# Nanobody mutations against a RelE/ParE family toxin

The target is a bacterial type II toxin-antitoxin system RelE/ParE family toxin.

Target sequence: MTGSMQIAFLETAQGELDGAIEYYNRERHSLGDEFLIEVLRALDRIAAFPEAWPQFSTRTRRCLLKRFPYGIIYQYSGNSILVIAVAHLHRKPDYWKRRHRV

Starting nanobody, numbered sequentially along the chain: QVQLQESGGGLVQAGGSLRLSCKASGIDFSLQILTWYRQAPGKERELVALIDVKDLIVTVDSVKGRFTISRDNVQNTVYLEMNNLKPEDTAVYYCNARNEKTLKSYWGQGTQVTVSS

Predicted starting complex, target first:
């Protein structure tokens, strides 16, 4: 039981989640539902071990999804997790290099 | 056979409160991921709050501290307590129940929430 850990999405991250679900459902029946479930399973793992995931920036960590080219970018503080982004990892190989320079 | 029925919507002034309920028959809510969505005129449906089978709670940040999702598995009901309502919360609110393994899901018909300034 993950207990009382509270998870919130920034509105931009919520939009990224909903957009990805819609995109995958258009690609194949129920694929967007599979994406949502994968995100929720990742959030369960984050909630259970919020500091186990690699730092992405000074104040964020990143948990990669297994079946989809996405990462969950989040902040952890107290009993609260704030999802900053549901970020696609594909198409621009240097995308993460610019993030890491900051 | 499976029915989800939302209730508790209505017209309320800004700063007010409402409690939405979604009662189910034909499925066992203790086995479901329960989600409140909303859709404002001219906008896409968006997730507001979710509670999973292990009671993990996810909300959109714009309602954090104002909205609380909970469930009562004995009453087979999920709730959304909405406090400090703002005009931008005006929308039709839908309840969704989804089995995490089969992905089968069910939707209610929606309940209108209107927040006047």
């Amino acid at each position: 039981m993950t207990g009382s850990m509270q998870i919130a999405f920034l509105e931009t991250a919520q939009g990224e989640l909903d957009g990805a679900i819609e995109y995958y459902n258009r690609e194949r029946h129920s694929l967007g539902d599979e994406f949502l479930i994968e995100v929720l399973r990742a959030l369960d793992r984050i909630a259970a071990f919020p500091e186990a995931w690699p730092q992405f920036s000074t104040r964020t960590r990143r948990c990669l999804l297994k079946r989809f080219p996405y990462g969950i970018i989040y902040q952890y503080s107290g009993n609260s997790i704030l999802v900053i982004a549901v970020a696609h990892l594909h198409r621009k190989p240097d995308y993460w290099k610019r993030r890491h320079r900051v | 056979q499976v029915q989800l029925q939302e209730s508790g919507g209505g017209l309320v002034q800004a700063g007010g409160s409402l409690r939405l309920s979604c009662k189910a028959s034909g499925i066992d809510f203790s086995l479901q991921i329960l989600t409140w969505y909303r859709q404002a005129p001219g906008k896409e449906r968006e997730l507001v709050a979710l509670i999973d089978v292990k009671d993990l709670i996810v909300t959109v940040d714009s309602v954090k501290g104002r909205f609380t999702i909970s469930r009562d598995n004995v009453q087979n009901t999920v709730y959304l307590e909405m406090n400090n309502l703002k005009p931008e919360d005006t929308a039709v609110y839908y309840c969704n129940a989804r089995n995490e393994k089969t992905l089968k899901s069910y939707w209610g018909q929606g309940t209108q929430v209107t927040v006047s300034s």

All structures and binding changes here are computed predictions, not measurements.

## Arginine 98 to glutamate

Following the mutation of arginine 98 to glutamate, the nanobody is predicted to bind much more weakly. In the starting design, Arg98 in CDR3 forms a salt bridge with Asp33 on a target helix. The mutant has no reliable modelled pose, but glutamate would presumably replace that attraction with repulsion between negative charges.

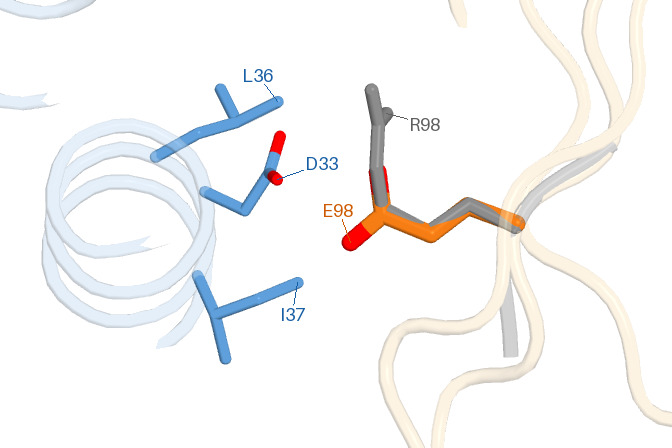
Arginine 98 to glutamate, overlaid on the parent's pose near target Asp33, Leu36 and Ile37, with the old side chain gray, the new one orange and the target's residues blue. In every panel, a dashed line is a polar contact in that particular model; the text follows the consensus of the predictions, so the two can differ.

## Isoleucine 33 to arginine and aspartate 55 to tryptophan

With isoleucine 33 changed to arginine and aspartate 55 to tryptophan, the predicted grip is far worse. The nanobody's Ile33, in CDR1, rests against target Leu40, while Asp55 in CDR2 has no consistent partner. The mutant cannot be placed with confidence. A charge against leucine is a plausible problem, but either mutation could be responsible.

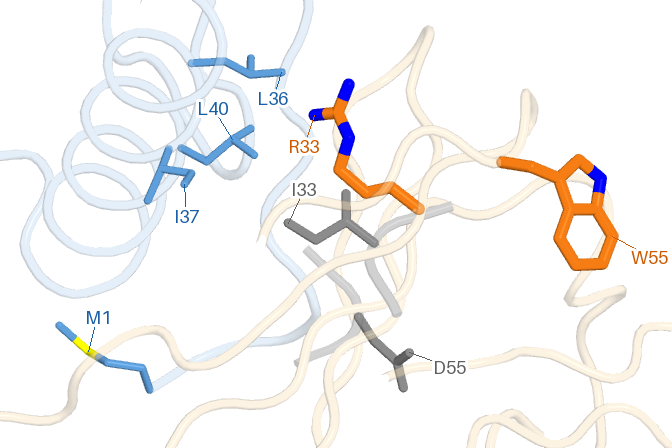
Isoleucine 33 to arginine and aspartate 55 to tryptophan, with target Met1, Leu36, Ile37 and Leu40.

## Leucine 50 to isoleucine

The predicted outcome for leucine 50 to isoleucine, compared with the parent, is a large gain. Both versions of this CDR2 residue lie against target Leu40, and the contact changes come in CDR3. Arg98 now reaches target Leu36 and Glu100 meets target Ile37, while Leu103 loses touch with target Asp33.

Isoleucine is similarly hydrophobic but branches closer to the backbone, which may seat the nanobody better against the helix. This mutant becomes the parent.

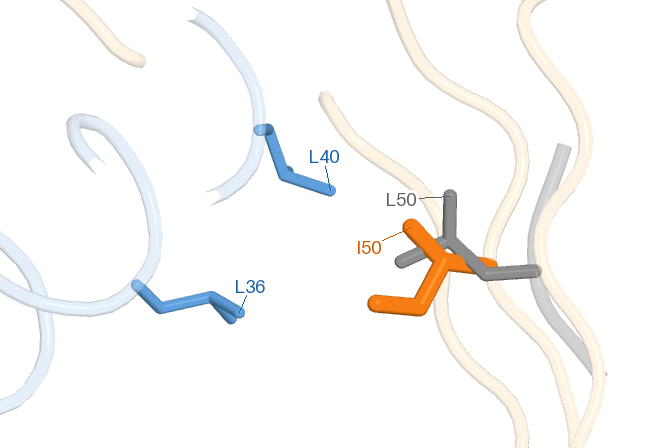
Leucine 50 to isoleucine beside target Leu36 and Leu40.

## Leucine 56 to tyrosine

The modelled grip of the leucine 56 to tyrosine mutant loosens sharply. Leu56 in CDR2 nestles between Ile7 on a target strand and Leu43 and Asp44 on a target helix. No dependable pose emerges with tyrosine, whose rigid ring and polar hydroxyl may fit poorly in this largely hydrophobic spot.

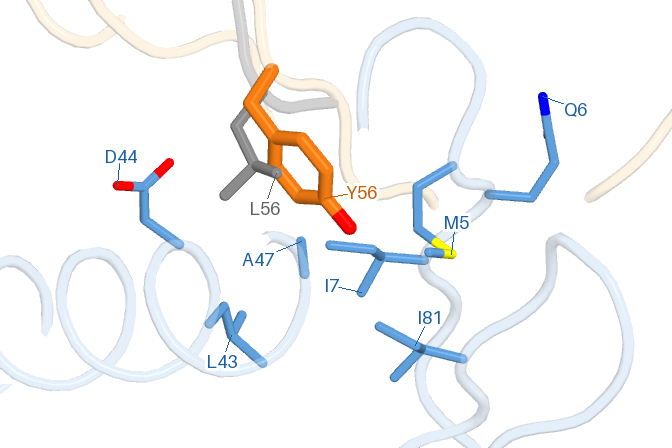
Leucine 56 to tyrosine, overlaid on the parent's pose near target Ile7, Leu43, Asp44 and Ala47.

## Isoleucine 33 to valine

The nanobody is changed from isoleucine 33 to valine, and severe impairment of binding is predicted. In the current parent, Ile33 touches both Ile37 and Leu40 of the target. Valine keeps the branching and hydrophobicity but is a carbon shorter. The mutant's placement is uncertain, so I can only infer that isoleucine's full reach matters here.

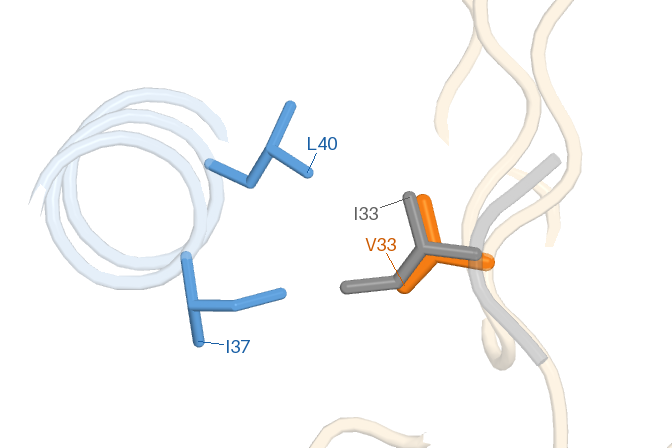
Isoleucine 33 to valine next to target Ile37 and Leu40.

## Leucine 103 to isoleucine

Following leucine 103 to isoleucine, the nanobody is expected to bind more strongly. Leu103 in CDR3 lies against Ser30 in a target loop and Glu34 in the adjoining helix. Isoleucine keeps those contacts and also reaches target Asp33. These partners are polar and the side chain stays nonpolar, so a better shape match is the likely explanation. The mutation is carried forward.

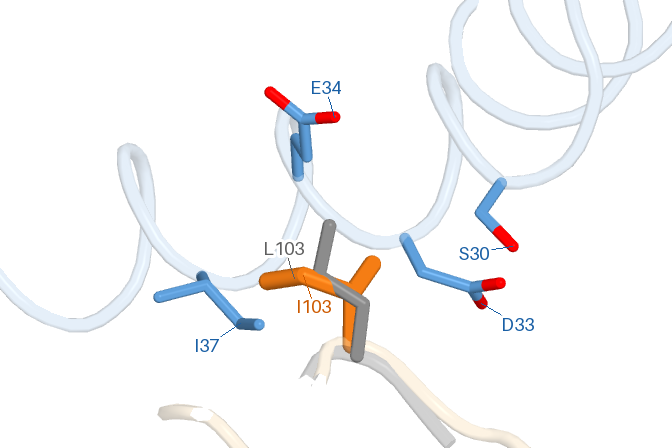
Leucine 103 to isoleucine with target Ser30, Asp33, Glu34 and Ile37.

## Asparagine 99 to aspartate

With asparagine 99 changed to aspartate, the nanobody is predicted to grip about the same. This CDR3 residue only grazes target Ile37, before and after. The side chains are nearly identical in shape, and the new charge apparently lies far enough from the target to matter little. The parent keeps Asn99.

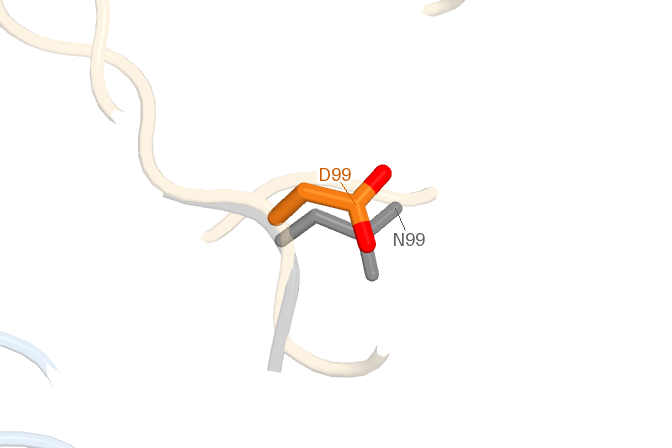
Asparagine 99 to aspartate, with no target residue close enough to be drawn.

## Arginine 98 to phenylalanine

For arginine 98 to phenylalanine, the computed outcome against the parent is a heavy loss. Arg98 pairs with target Asp33 and also rests against Leu36, and the mutant yields no trustworthy pose. Phenylalanine could in principle cover a leucine, but it cannot form a salt bridge. Together with the glutamate result, this suggests that the positive charge is important.

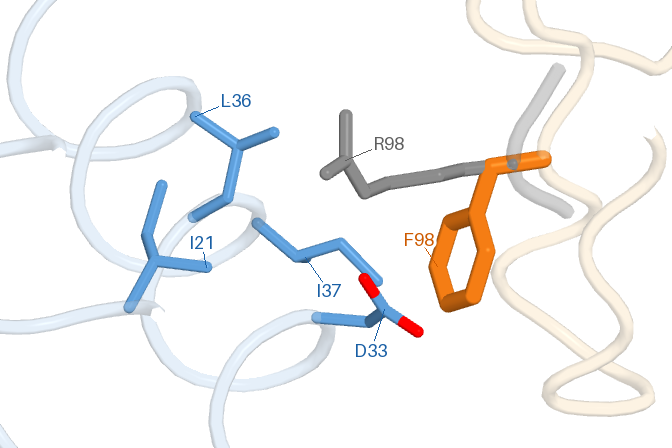
Arginine 98 to phenylalanine among target Ile21, Asp33, Leu36 and Ile37.

## Leucine 56 to lysine

The predicted grip of the leucine 56 to lysine mutant loosens greatly. Lysine might seem a good partner for target Asp44, but Leu56 also contacts the hydrophobic Ile7 and Leu43. The mutant settles into no convincing arrangement. Losing leucine's branched shape and bringing a charge near those residues probably costs more than an ion pair could repay.

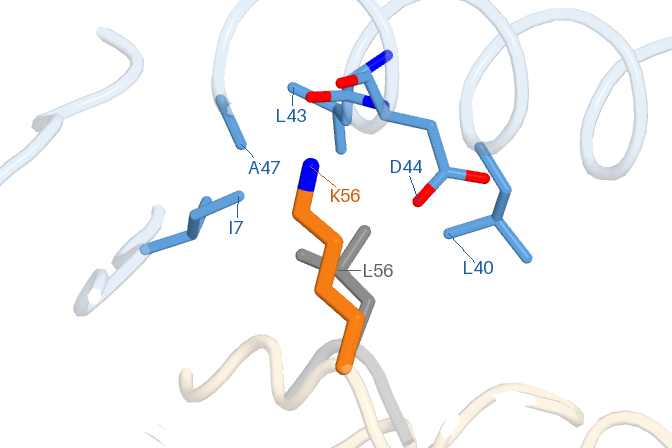
Leucine 56 to lysine, overlaid on the parent's pose near target Ile7, Leu43 and Asp44.

## Serine 105 to glycine

The mutation is serine 105 to glycine, and the predicted effect on binding is impairment. Ser105 in CDR3 merely brushes target Asp33, and glycine makes no lasting contact. Elsewhere, Arg98 loses target Leu36 and Glu100 loses target Ile37. Framework Leu47 trades its packing against target Gln14 for a backbone hydrogen bond. A more flexible CDR3 may hold its contacting residues less well, so Ser105 stays.

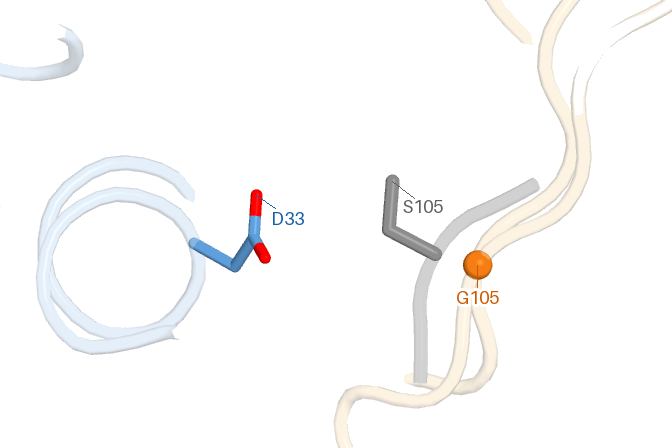
Serine 105 to glycine near target Asp33.

## Asparagine 99 to glycine

Following asparagine 99 to glycine, the computed binding is far weaker, and the pose becomes uncertain. The marginal contact between Asn99 and target Ile37 does little to explain this. Since aspartate is tolerated, a side chain here may be needed to shape CDR3 and position the neighboring Arg98 and Glu100.

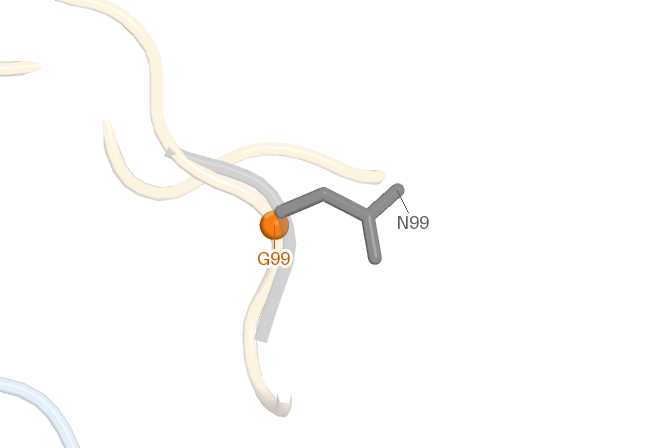
Asparagine 99 to glycine, overlaid on the parent's pose, with no target residue near enough to be drawn.

## Leucine 56 to tryptophan

With leucine 56 changed to tryptophan, the nanobody is predicted to grip much worse. Leucine's fit against target Ile7, Leu43 and Asp44 gives way to a complex that cannot be modelled reliably. Tryptophan is hydrophobic but much larger, so, as with tyrosine, the site seems to demand a particular size and shape.

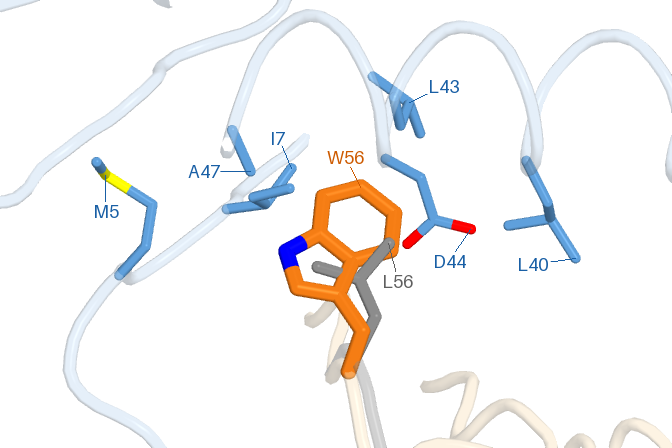
Leucine 56 to tryptophan, overlaid on the parent's pose near target Ile7, Leu40, Leu43 and Asp44.

## Leucine 56 to asparagine and threonine 59 to tyrosine

The predicted result of leucine 56 to asparagine with threonine 59 to tyrosine is a large loss relative to the parent. Asparagine is close to leucine in size but puts a polar amide beside target Ile7 and Leu43. Thr59 in CDR2 makes backbone hydrogen bonds with Ile7 and Phe9 on the target's strand, which tyrosine could in principle keep. No credible pose shows whether it does, and the effects of the mutations cannot be separated.

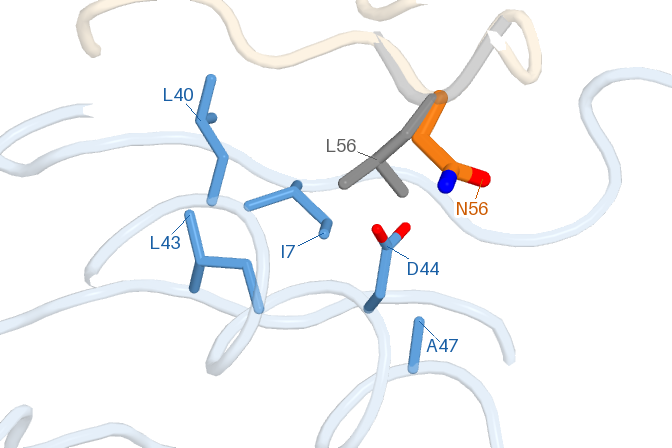
Leucine 56 to asparagine, overlaid on the parent's pose near target Ile7, Leu43 and Asp44.

## Glutamate 100 to isoleucine

The expected grip of the glutamate 100 to isoleucine mutant loosens considerably. Both side chains contact target Ile37. Leu47 also gains a backbone hydrogen bond to target Gln14, and the nanobody's Asp52 no longer sits near the like-charged target Asp44. Those changes look harmless or helpful, so the contacts don't explain the result. Glutamate may support the loop's shape or suit the positive charge of nearby target Arg41.

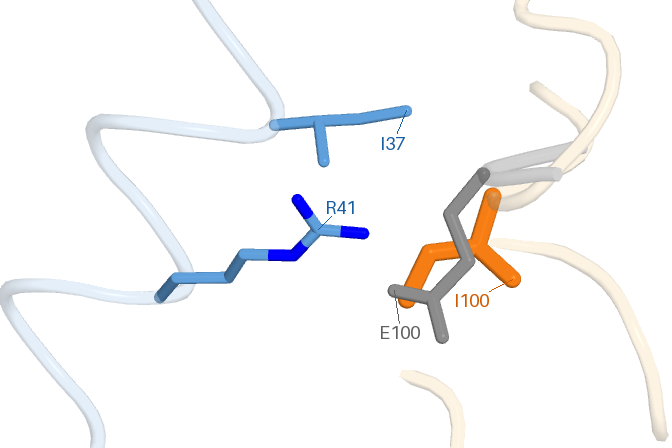
Glutamate 100 to isoleucine beside target Ile37 and Arg41.

## Aspartate 55 to glycine and lysine 104 to glycine

The nanobody is changed from aspartate 55 to glycine and from lysine 104 to glycine, and enhanced binding is predicted. Neither original side chain has a regular partner on the target. Gly55 has none either, while Gly104 in CDR3 lightly touches target Ser30 and Asp33. Leu56 loses its contact with target Asp44, and Ile103 its contact with Asp33.

The contacts offer no clear reason for the gain. Glycine may let either loop adopt a more comfortable conformation, but neither mutation can be credited alone. Both enter the parent.

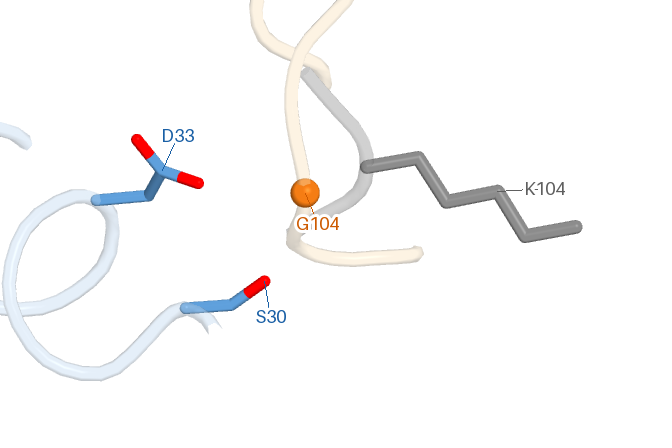
Lysine 104 to glycine near target Ser30 and Asp33.

## Leucine 56 to serine and serine 105 to glycine

Following leucine 56 to serine together with serine 105 to glycine, the nanobody is predicted to bind far more weakly, with no well-defined pose. Small, polar serine would probably leave a gap where Leu56 meets target Ile7 and Leu43, and glycine removes the side chain that skims target Asp33. The mutation at 105 is already unfavorable alone in an earlier parent, so both may contribute. Neither is kept.

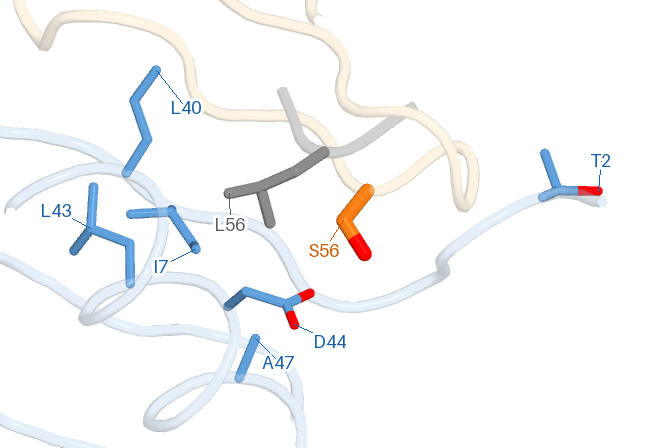
Leucine 56 to serine with target Ile7, Leu40, Leu43 and Asp44.

## The resulting design

The best design carries leucine 50 to isoleucine, aspartate 55 to glycine, leucine 103 to isoleucine and lysine 104 to glycine. It is predicted to bind far better than the start, and its interface is modelled with confidence.

Final sequence: QVQLQESGGGLVQAGGSLRLSCKASGIDFSLQILTWYRQAPGKERELVAIIDVKGLIVTVDSVKGRFTISRDNVQNTVYLEMNNLKPEDTAVYYCNARNEKTIGSYWGQGTQVTVSS

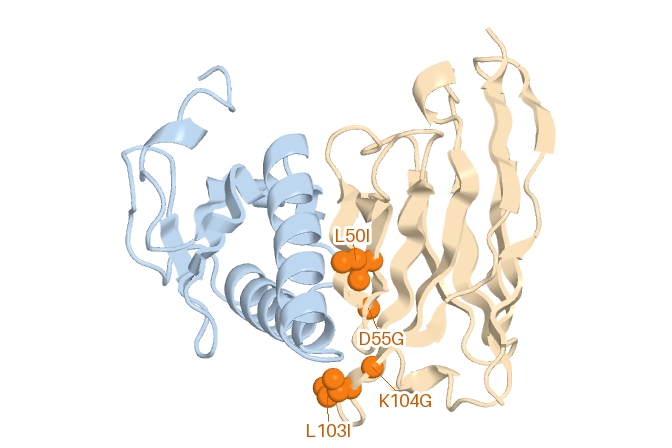
The whole final complex, with the target pale blue, the nanobody pale orange and side chains that differ from the start as orange spheres.

## What this target wants from a binder

The predictions favor precisely sized aliphatic side chains against the target's hydrophobic surface: isoleucine at nanobody positions 33 and 50 for target Leu40, and leucine at 56 for target Ile7 and Leu43. In CDR3, they favor Arg98 paired with target Asp33, Glu100 against target Ile37, and Ile103 against target Ser30 and Glu34.

The final model also joins the backbones of Thr59 and Asp61 to the target's strand at Ile7 and Phe9, with Val58 lying against those same residues. Framework Glu46, Leu47 and Val60 gather around target Gln14. None of these positions is mutated on its own, so their side-chain preferences remain open.

The predictions argue against shortening Ile33, putting an aromatic or charged residue at 56, removing the positive charge at 98, or swapping Glu100 for isoleucine. Glycine depends on position: it is favored at 55 and 104 as a pair, but disfavored at 99 and 105, where side chains that hardly meet the target may still hold CDR3 in shape.